# A minibinder against a carboxymuconolactone decarboxylase family protein

The binder covers a largely nonpolar surface on its target, a carboxymuconolactone decarboxylase family protein from Pseudonocardiaceae. Several helices and a loop near the N-terminus form this surface, with charged residues at its rim. All structures and binding effects described here are computed, and none has been measured.

Target sequence: MTDNRAKALALLQEMIPGMLTEGDTPKVAAQGFAAEIGELSLDNVFGALWSRPGLDRRSRSILTIGILIALGATEELKVHFPIALVNGVTREELEEIVYHSAGYAGYPAASTARLAGMEVLDSEDAAQDHLRRLTGNGEKTTG

Starting binder, 89 residues: GTEKLKEILKEIRKSKSEEETEKLFKEYAKEGEKLLEEGALDKELRNDVILQIWAYLVVKKKMKNSEEFKKFAGEKLFKAFIENIGLLI

Predicted structure:
């Protein structure tokens, strides 16, 4: 196993719970046109870039999400929003990232990011807590 | 069809307890796996199903490993997850 592959696997176990299978290599679909892109991404993005010590994983998630918003990468945002929570970004911080991105990436990109986030981050608990804070329901919340 | 999946999601959003939410997500996973076996899920809906389950497990259940995913969702949805999520990371 290459040094980058070993780093990638260790990192993915922490950042993307549930992705690793039995054995030491995650299955990346690799059929058809440009099929090697998944393995290149695993080794280079996760093994060689995410593993660098000069920026922590929380900050890397914030940067990644900002780039994905600007690209309109909705499907990738649905994965990276939960990853950011695992990496220590809070839901409230993710909301601020979306708001801030509108100033630099435009409101259409920010609105698309909001929809992706709603799909993977909104549960009845989160929606209820937000509604209670807006309506002043009277029940004290800690948030 | 996919009508039952949509109904279960509506019930999840109305749920008022963690126990009810977990039960409904188990039903959602069971229906998703059935439709996957029948070839009734296009790529977009398949990805939505696997991501909804994964996000629930990560965000609410604090899932830590693939064994927890497999136990909750079943082998076929787990296989679909590992085969397709790598294209999104």
């Amino acid at each position: 196993m290459t040094d980058n592959r070993a780093k990638a696997l260790a990192l993915l176990q922490e950042m993307i719970p549930g992705m690793l299978t039995e054995g030491d290599t995650p299955k990346v679909a690799a059929q058809g046109f440009a099929a090697e892109i998944g393995e290149l991404s695993l080794d280079n993005v996760f093994g060689a870039l995410w593993s660098r010590p000069g920026l922590d994983r929380r900050s890397r998630s914030i940067l990644t999400i900002g780039i994905l918003i600007a690209l309109g990468a909705t499907e990738e945002l649905k994965v990276h929003f939960p990853i950011a929570l695992v990496n220590g970004v809070t839901r409230e911080e993710l909301e601020e990232i979306v708001y801030h991105s509108a100033g630099y990436a435009g409101y259409p990109a920010a609105s698309t990011a909001r929809l992706a986030g709603m799909e993977v981050l909104d549960s009845e608990d989160a929606a209820q807590d937000h509604l209670r804070r807006l309506t002043g329901n009277g029940e004290k919340t800690t948030g | 069809g996919t009508e039952k999946l949509k109904e279960i999601l509506k019930e999840i959003r109305k749920s008022k307890s963690e126990e009810e939410t977990e039960k409904l997500f188990k039903e959602y996973a069971k229906e998703g796996e059935k439709l996957l076996e029948e070839g009734a899920l296009d790529k977009e809906l398949r990805n939505d199903v696997i991501l909804q389950i994964w996000a629930y497990l990560v965000v609410k259940k604090k899932m830590k490993n693939s064994e927890e995913f497999k136990k909750f969702a079943g082998e076929k949805l787990f296989k679909a997850f590992i085969e397709n999520i790598g294209l999104l990371i």

Binder helix 3 lies along target Lys78, Val79, Pro82, Leu85 and Val120. Helices 4 and 5 meet the target's Ile16–Thr21 loop, and the binder's last residue reaches target Phe46. Each trial mutates the binder and is compared with the reference, the best design so far.

## Trial 1: Ala55→Ile, Lys60→Thr

With Ala55→Ile and Lys60→Thr, predicted binding is greatly reduced, and the binder cannot be placed reliably. In the reference, these helix 3 residues have different roles: Ala55 rests against target Val120, while Lys60 hydrogen-bonds to target Ser123 and pairs with Asp125. Crowding by isoleucine or loss of the polar links could be responsible.

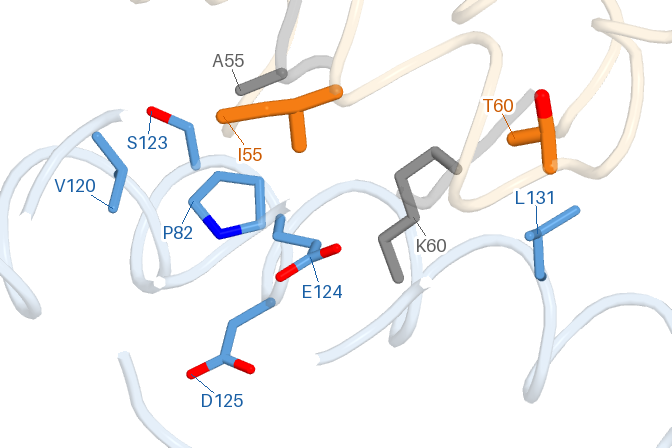
Ala55→Ile and Lys60→Thr near target Val120, Ser123 and Asp125, with old side chains gray, new ones orange and target residues blue. Here and below, any dashes link polar atoms that lie close in one sampled model; only those that persist from model to model count as bonds in the text.

## Trial 2: Ile12→Thr

Ile12→Thr leaves predicted binding essentially unchanged, and the reference stays. This helix 1 isoleucine only grazes target Glu124, and threonine has no steady partner. Elsewhere, binder Asp48 loses its salt bridge to target Lys78 and binder Val59 gains contact with target Pro82, with little net effect.

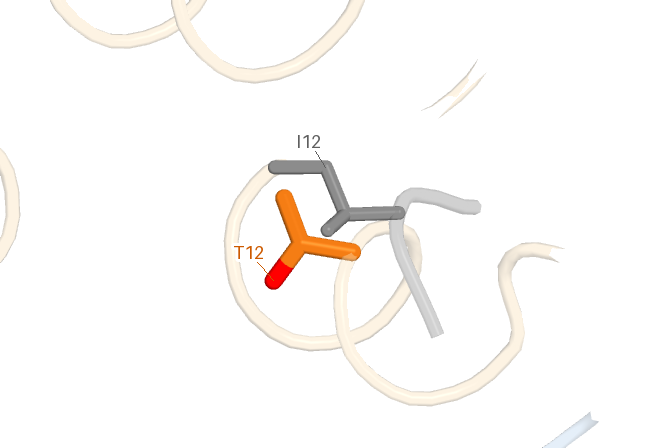
Ile12→Thr, with no target residue close enough to draw.

## Trial 3: Leu51→Tyr, Asn65→Leu

The variant carrying Leu51→Tyr and Asn65→Leu ranks far lower, with no dependable binding mode. Leu51 of helix 3 sits against target Lys78 and Val79, whereas loop residue Asn65 merely brushes target Gln13 and Gly18. A bulky ring at the more closely packed site is a plausible cause, though it is not tested alone.

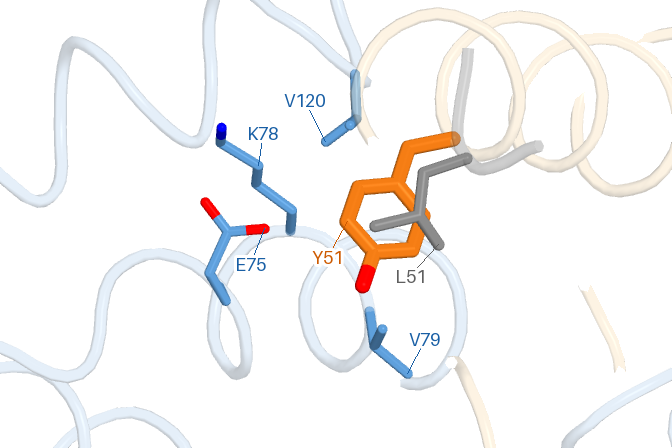
Leu51→Tyr beside target Glu75, Lys78, Val79 and Val120.

## Trial 4: Ser66→Asn, Ile85→Asn

The predicted effect of Ser66→Asn with Ile85→Asn is strongly negative, and the complex becomes uncertain. Ser66 of helix 4 lies against target Gly18 and hydrogen-bonds to the Leu20 backbone, while Ile85 of helix 5 covers target Val79. Asparagine may be too large for the first site and too polar for the second.

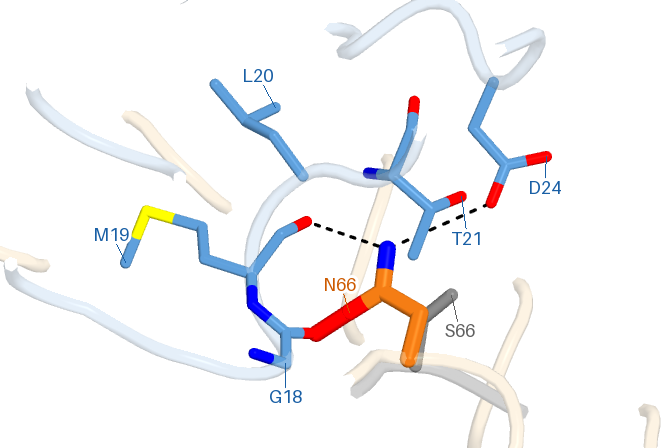
Ser66→Asn beside target Gly18, Met19, Leu20 and Thr21.

## Trial 5: Ile82→Glu, Ile85→Asp

Ile82→Glu and Ile85→Asp make the modelled interaction much weaker, leaving no trustworthy pose. In the reference, Ile82 of helix 5 contacts target Thr21 and Lys27, and Ile85 contacts target Val79. Burying carboxylates where hydrocarbon sat would cost them their water, which may explain the drop.

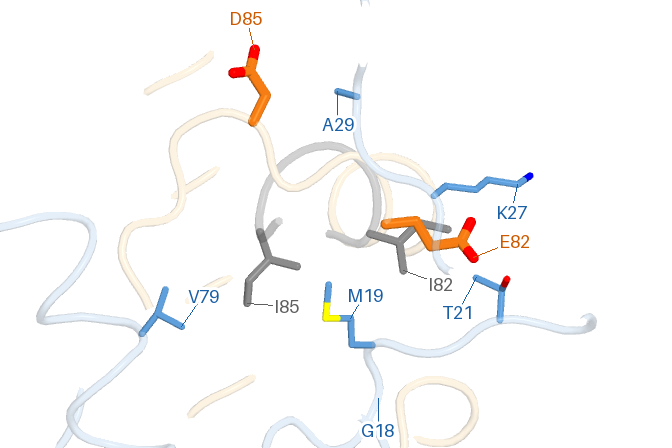
Ile82→Glu and Ile85→Asp, overlaid on the earlier design's pose, near target Met19, Thr21, Lys27 and Val79.

## Trial 6: Ile12→Ala

Ile12→Ala ranks about level with the reference and is not kept. Like threonine, alanine gives up the faint contact with target Glu124, and the salt bridge from binder Asp48 again disappears. Position 12 appears to contribute little to the interface.

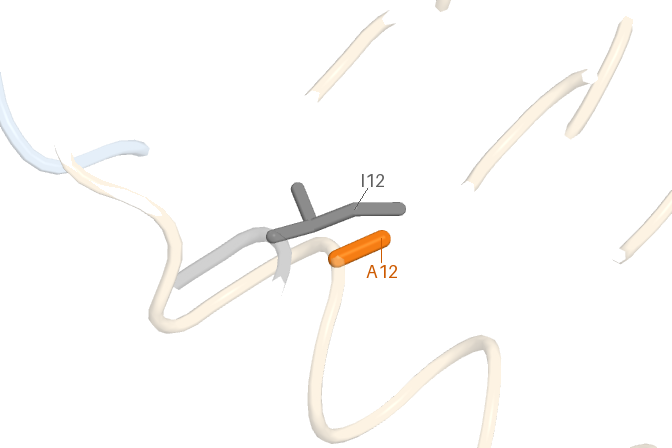
Ile12→Ala, with no target residue within drawing range.

## Trial 7: Val59→Asp, Ser66→Leu

Combining Val59→Asp with Ser66→Leu gives a design far inferior by the score, whose placement is unresolved. Val59 of helix 3 normally meets target Leu85, an unsuitable partner for a charge. Leucine at 66 cannot make serine's side-chain hydrogen bond and may crowd the target loop. Either change could suffice.

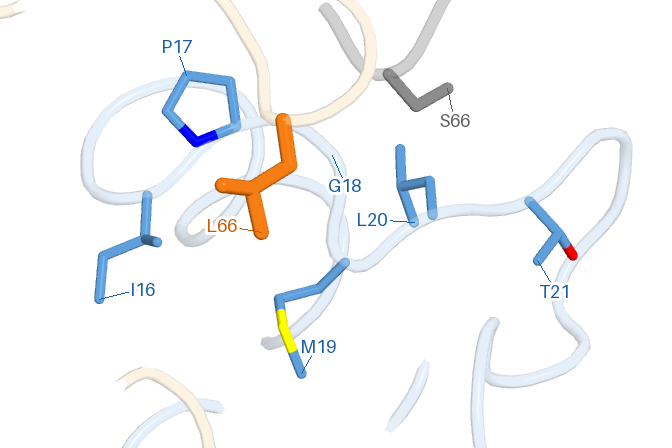
Ser66→Leu beside the target loop from Ile16 to Thr21.

## Trial 8: Val59→Ile, Gly86→Tyr

Predicted binding is improved by Val59→Ile with Gly86→Tyr, and this variant becomes the reference. Ile59 keeps target Leu85 and also reaches Pro82. On helix 5, where glycine hardly met target Met19, tyrosine lies against Met19, Val28 and Gly38. Both mutations plausibly bury more nonpolar surface, but their contributions cannot be separated.

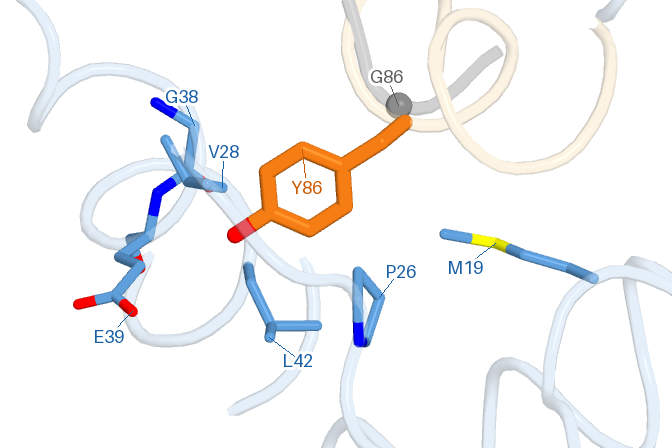
Gly86→Tyr among target Met19, Pro26, Val28, Gly38 and Leu42.

## Trial 9: Phe78→Tyr

Phe78→Tyr has no appreciable predicted effect, so the reference is retained. The helix 5 phenylalanine leans on target Thr21, and tyrosine hydrogen-bonds to that residue instead. The new bond may only repay the cost of taking the hydroxyl out of water.

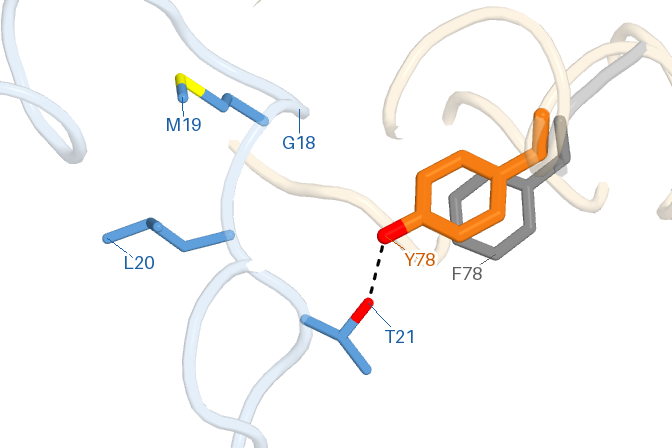
Phe78→Tyr beside target Gly18, Met19, Leu20 and Thr21.

## Trial 10: Lys14→Trp, Ser15→Phe

The pair Lys14→Trp and Ser15→Phe ranks lower and is set aside. At the end of helix 1, Lys14 has no steady target contact, and Ser15 in the following loop skims target Asp125. Both new rings only graze target Glu124, so they seem to gain little burial at this acidic edge.

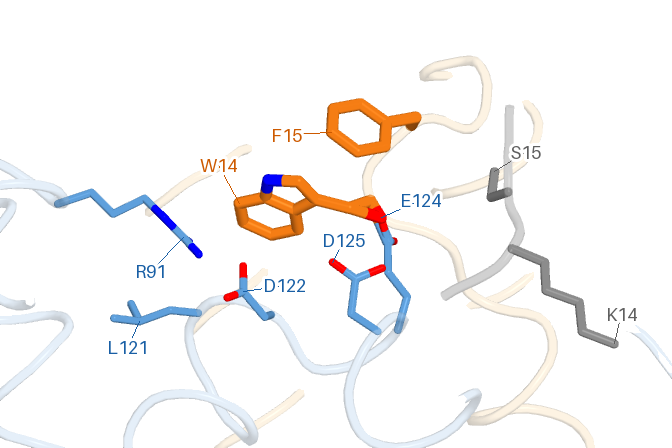
Lys14→Trp and Ser15→Phe near target Asp122, Glu124 and Asp125, with the old binder overlaid on the new pose.

## Trial 11: Asp48→Phe

With Asp48→Phe the modelled interaction gets weaker, and aspartate stays. Asp48 of helix 3 forms a salt bridge with target Lys78, despite the like charges of nearby Glu75 and Glu119. Phenylalanine rests against target Glu119, and binder Leu51 loses target Val79. The bridge also vanishes in trials 2 and 6 without penalty, so disturbed packing or a ring among charges may matter more.

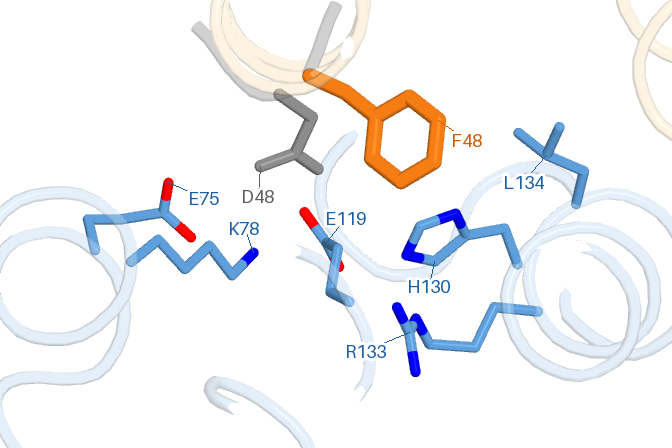
Asp48→Phe near target Glu75, Lys78 and Glu119.

## Trial 12: Lys60→Leu, Phe78→Lys

Lys60→Leu together with Phe78→Lys sharply reduces predicted binding, and no reliable complex emerges. In the current reference, Lys60 makes only marginal contact with target Glu124, while Phe78 lies against target Thr21. Replacing that ring with a flexible, charged chain could undo local packing, although removal of Lys60 may also contribute.

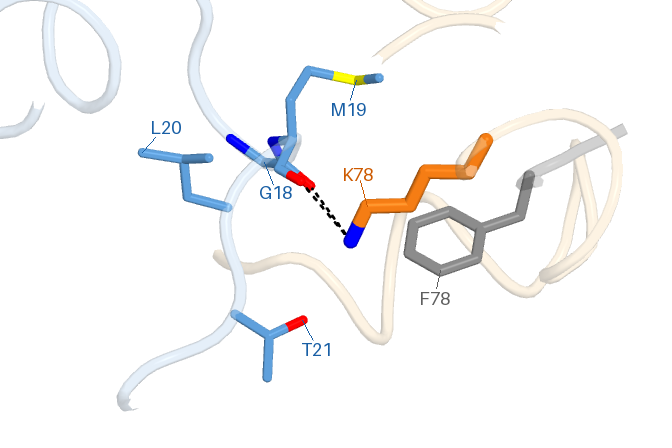
Phe78→Lys next to target Gly18, Met19, Leu20 and Thr21.

## Trial 13: Ile59→Leu, Asn65→Leu

Ile59→Leu with Asn65→Leu is inferior by the score and is not carried forward. Leu59 retains target Leu85 but loses Pro82, suggesting that side-chain shape matters here. Leu65 only skirts target Gln13, Gly18 and Leu20, much as asparagine skirted Gly18, and neighbouring binder Met63 shifts from target Pro17 to Gly18. Neither mutation is isolated.

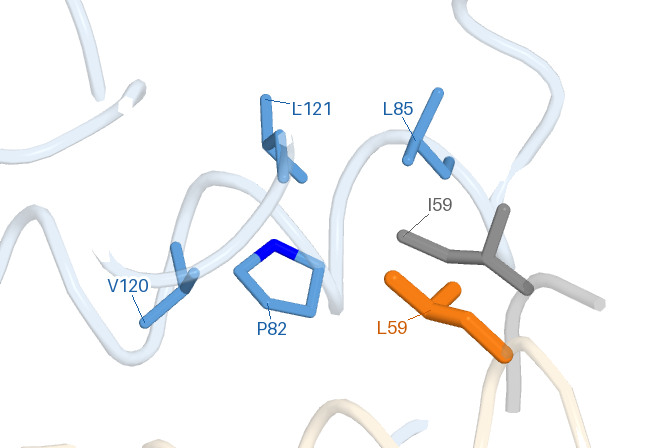
Ile59→Leu near target Pro82, Leu85, Val120 and Leu121.

## Trial 14: Phe78→Tyr, Ile89→Met

The predicted effect of Phe78→Tyr with Ile89→Met is positive, and both enter the reference. Terminal Met89 keeps isoleucine's contacts with target Leu12, Ile16, Met19 and Phe46, plus the backbone hydrogen bond to His80, and adds Leu42. Tyr78 hydrogen-bonds to target Thr21 and the Gly18 backbone. Since tyrosine alone is neutral in trial 9, the longer reach of methionine probably supplies the gain, though the two may cooperate.

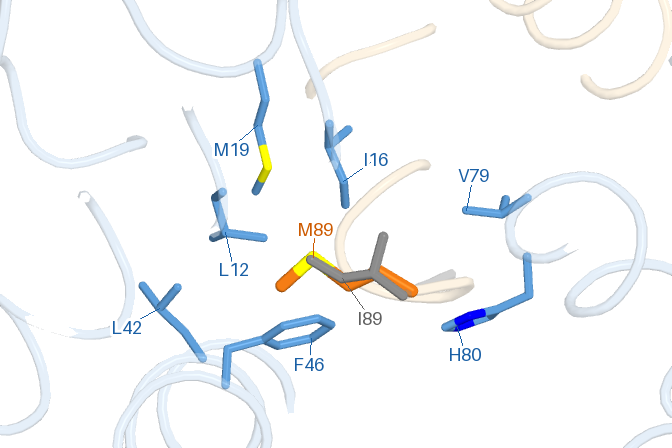
Ile89→Met among target Leu12, Ile16, Met19, Leu42, Phe46 and His80.

## Trial 15: Lys64→Glu, Met89→Lys

After Lys64→Glu and Met89→Lys, the design ranks much lower and cannot be positioned with confidence. Loop residue Lys64 bonds to target Gln13 through its backbone, which glutamate could in principle also do. Lysine at 89 would put a charge into the target's hydrophobic pocket, making it the likelier cause.

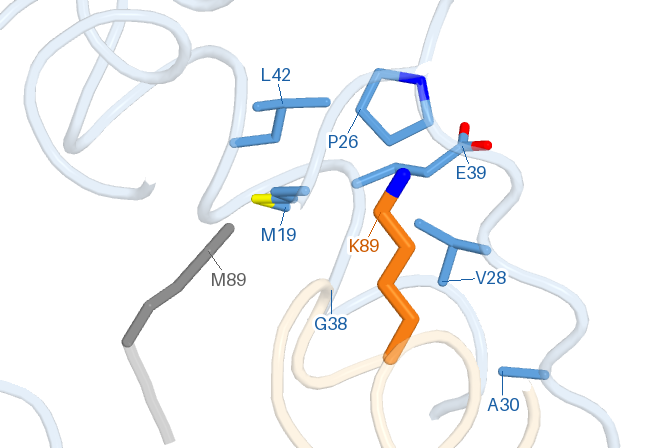
Met89→Lys, overlaid on the earlier design's pose, near target Met19, Val28 and Leu42.

## Trial 16: Ala55→Met, Ile82→Glu

Predicted binding falls steeply with Ala55→Met and Ile82→Glu, so both are dropped. Met55 adds target Leu121 and Glu124 to alanine's partners, Pro82 and Val120, but binder Trp54 loses target Val79. Glu82 keeps only slight contact with target Met19, which isoleucine covered. Methionine may wedge helix 3 outward, and glutamate probably suits the nonpolar site poorly.

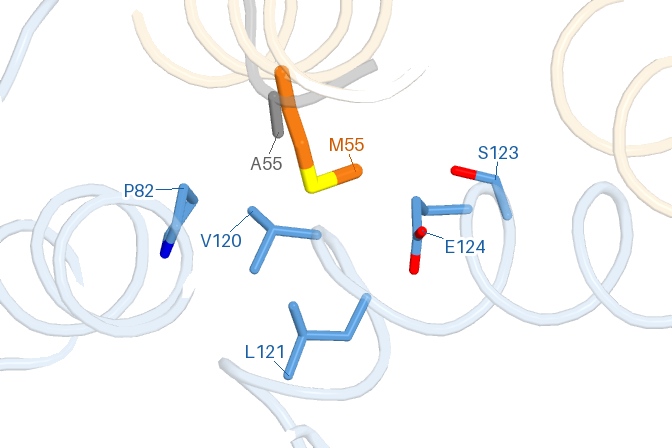
Ala55→Met near target Pro82, Val120, Leu121 and Glu124.

## Trial 17: Met63→Val

Met63→Val makes the modelled interaction stronger and is kept. In the loop after helix 3, valine holds target Pro17 but releases Gly18, which binder Phe69 now contacts. Binder Ser66 gains a backbone-to-backbone hydrogen bond with target Leu20, and binder Phe81 regains target Met19, although some other contacts are lost. The shorter side chain may let the target loop settle against helices 4 and 5.

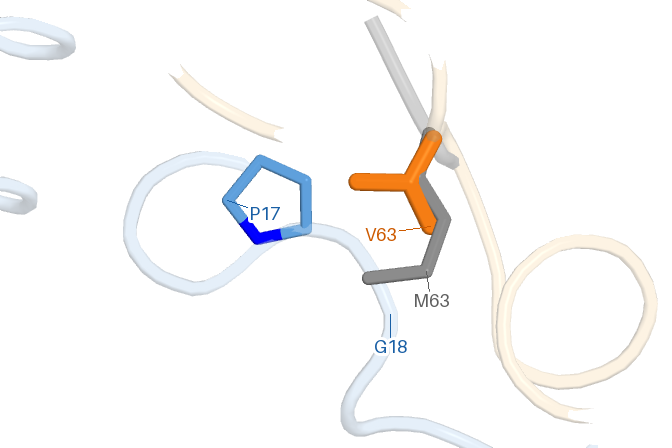
Met63→Val beside target Pro17 and Gly18.

## The final design

The best design carries Val59→Ile, Met63→Val, Phe78→Tyr, Gly86→Tyr and Ile89→Met. It ranks far higher than the starting binder, and its interface is predicted with confidence.

Final sequence: GTEKLKEILKEIRKSKSEEETEKLFKEYAKEGEKLLEEGALDKELRNDVILQIWAYLVIKKKVKNSEEFKKFAGEKLYKAFIENIYLLM

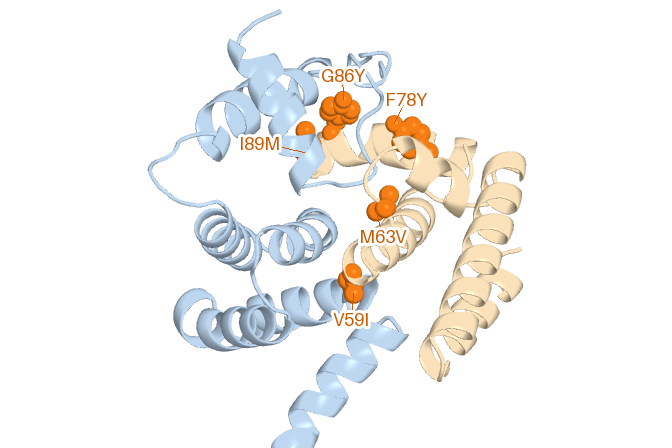
The final complex, with the target pale blue, the binder pale orange and side chains that differ from the start as orange spheres.

## What the target wants from a binder

The predictions favor well-fitted nonpolar side chains in two regions. On binder helix 3, Leu51, Trp54, a small Ala55 and Ile59 cover target Val79, Pro82, Leu85 and Val120. On helix 5, Phe81, Ile82, Ile85 and Tyr86 gather around target Met19, while Met89 fills the pocket formed by target Leu12, Ile16, Leu42 and Phe46.

Beside the target's Pro17–Leu20 loop, they favor compact binder residues, Val63 and Ser66, with an aromatic ring at 78. Aspartate is preferred to phenylalanine at the charged rim near binder position 48, and position 12 tolerates smaller residues.

The predictions disfavor charges at binder positions 59, 78, 82, 85 and 89, asparagine at 85, extra bulk at 51, 55 and 66, and aromatic rings at 14 and 15. These warnings come from paired mutations, so each is less certain for any single position.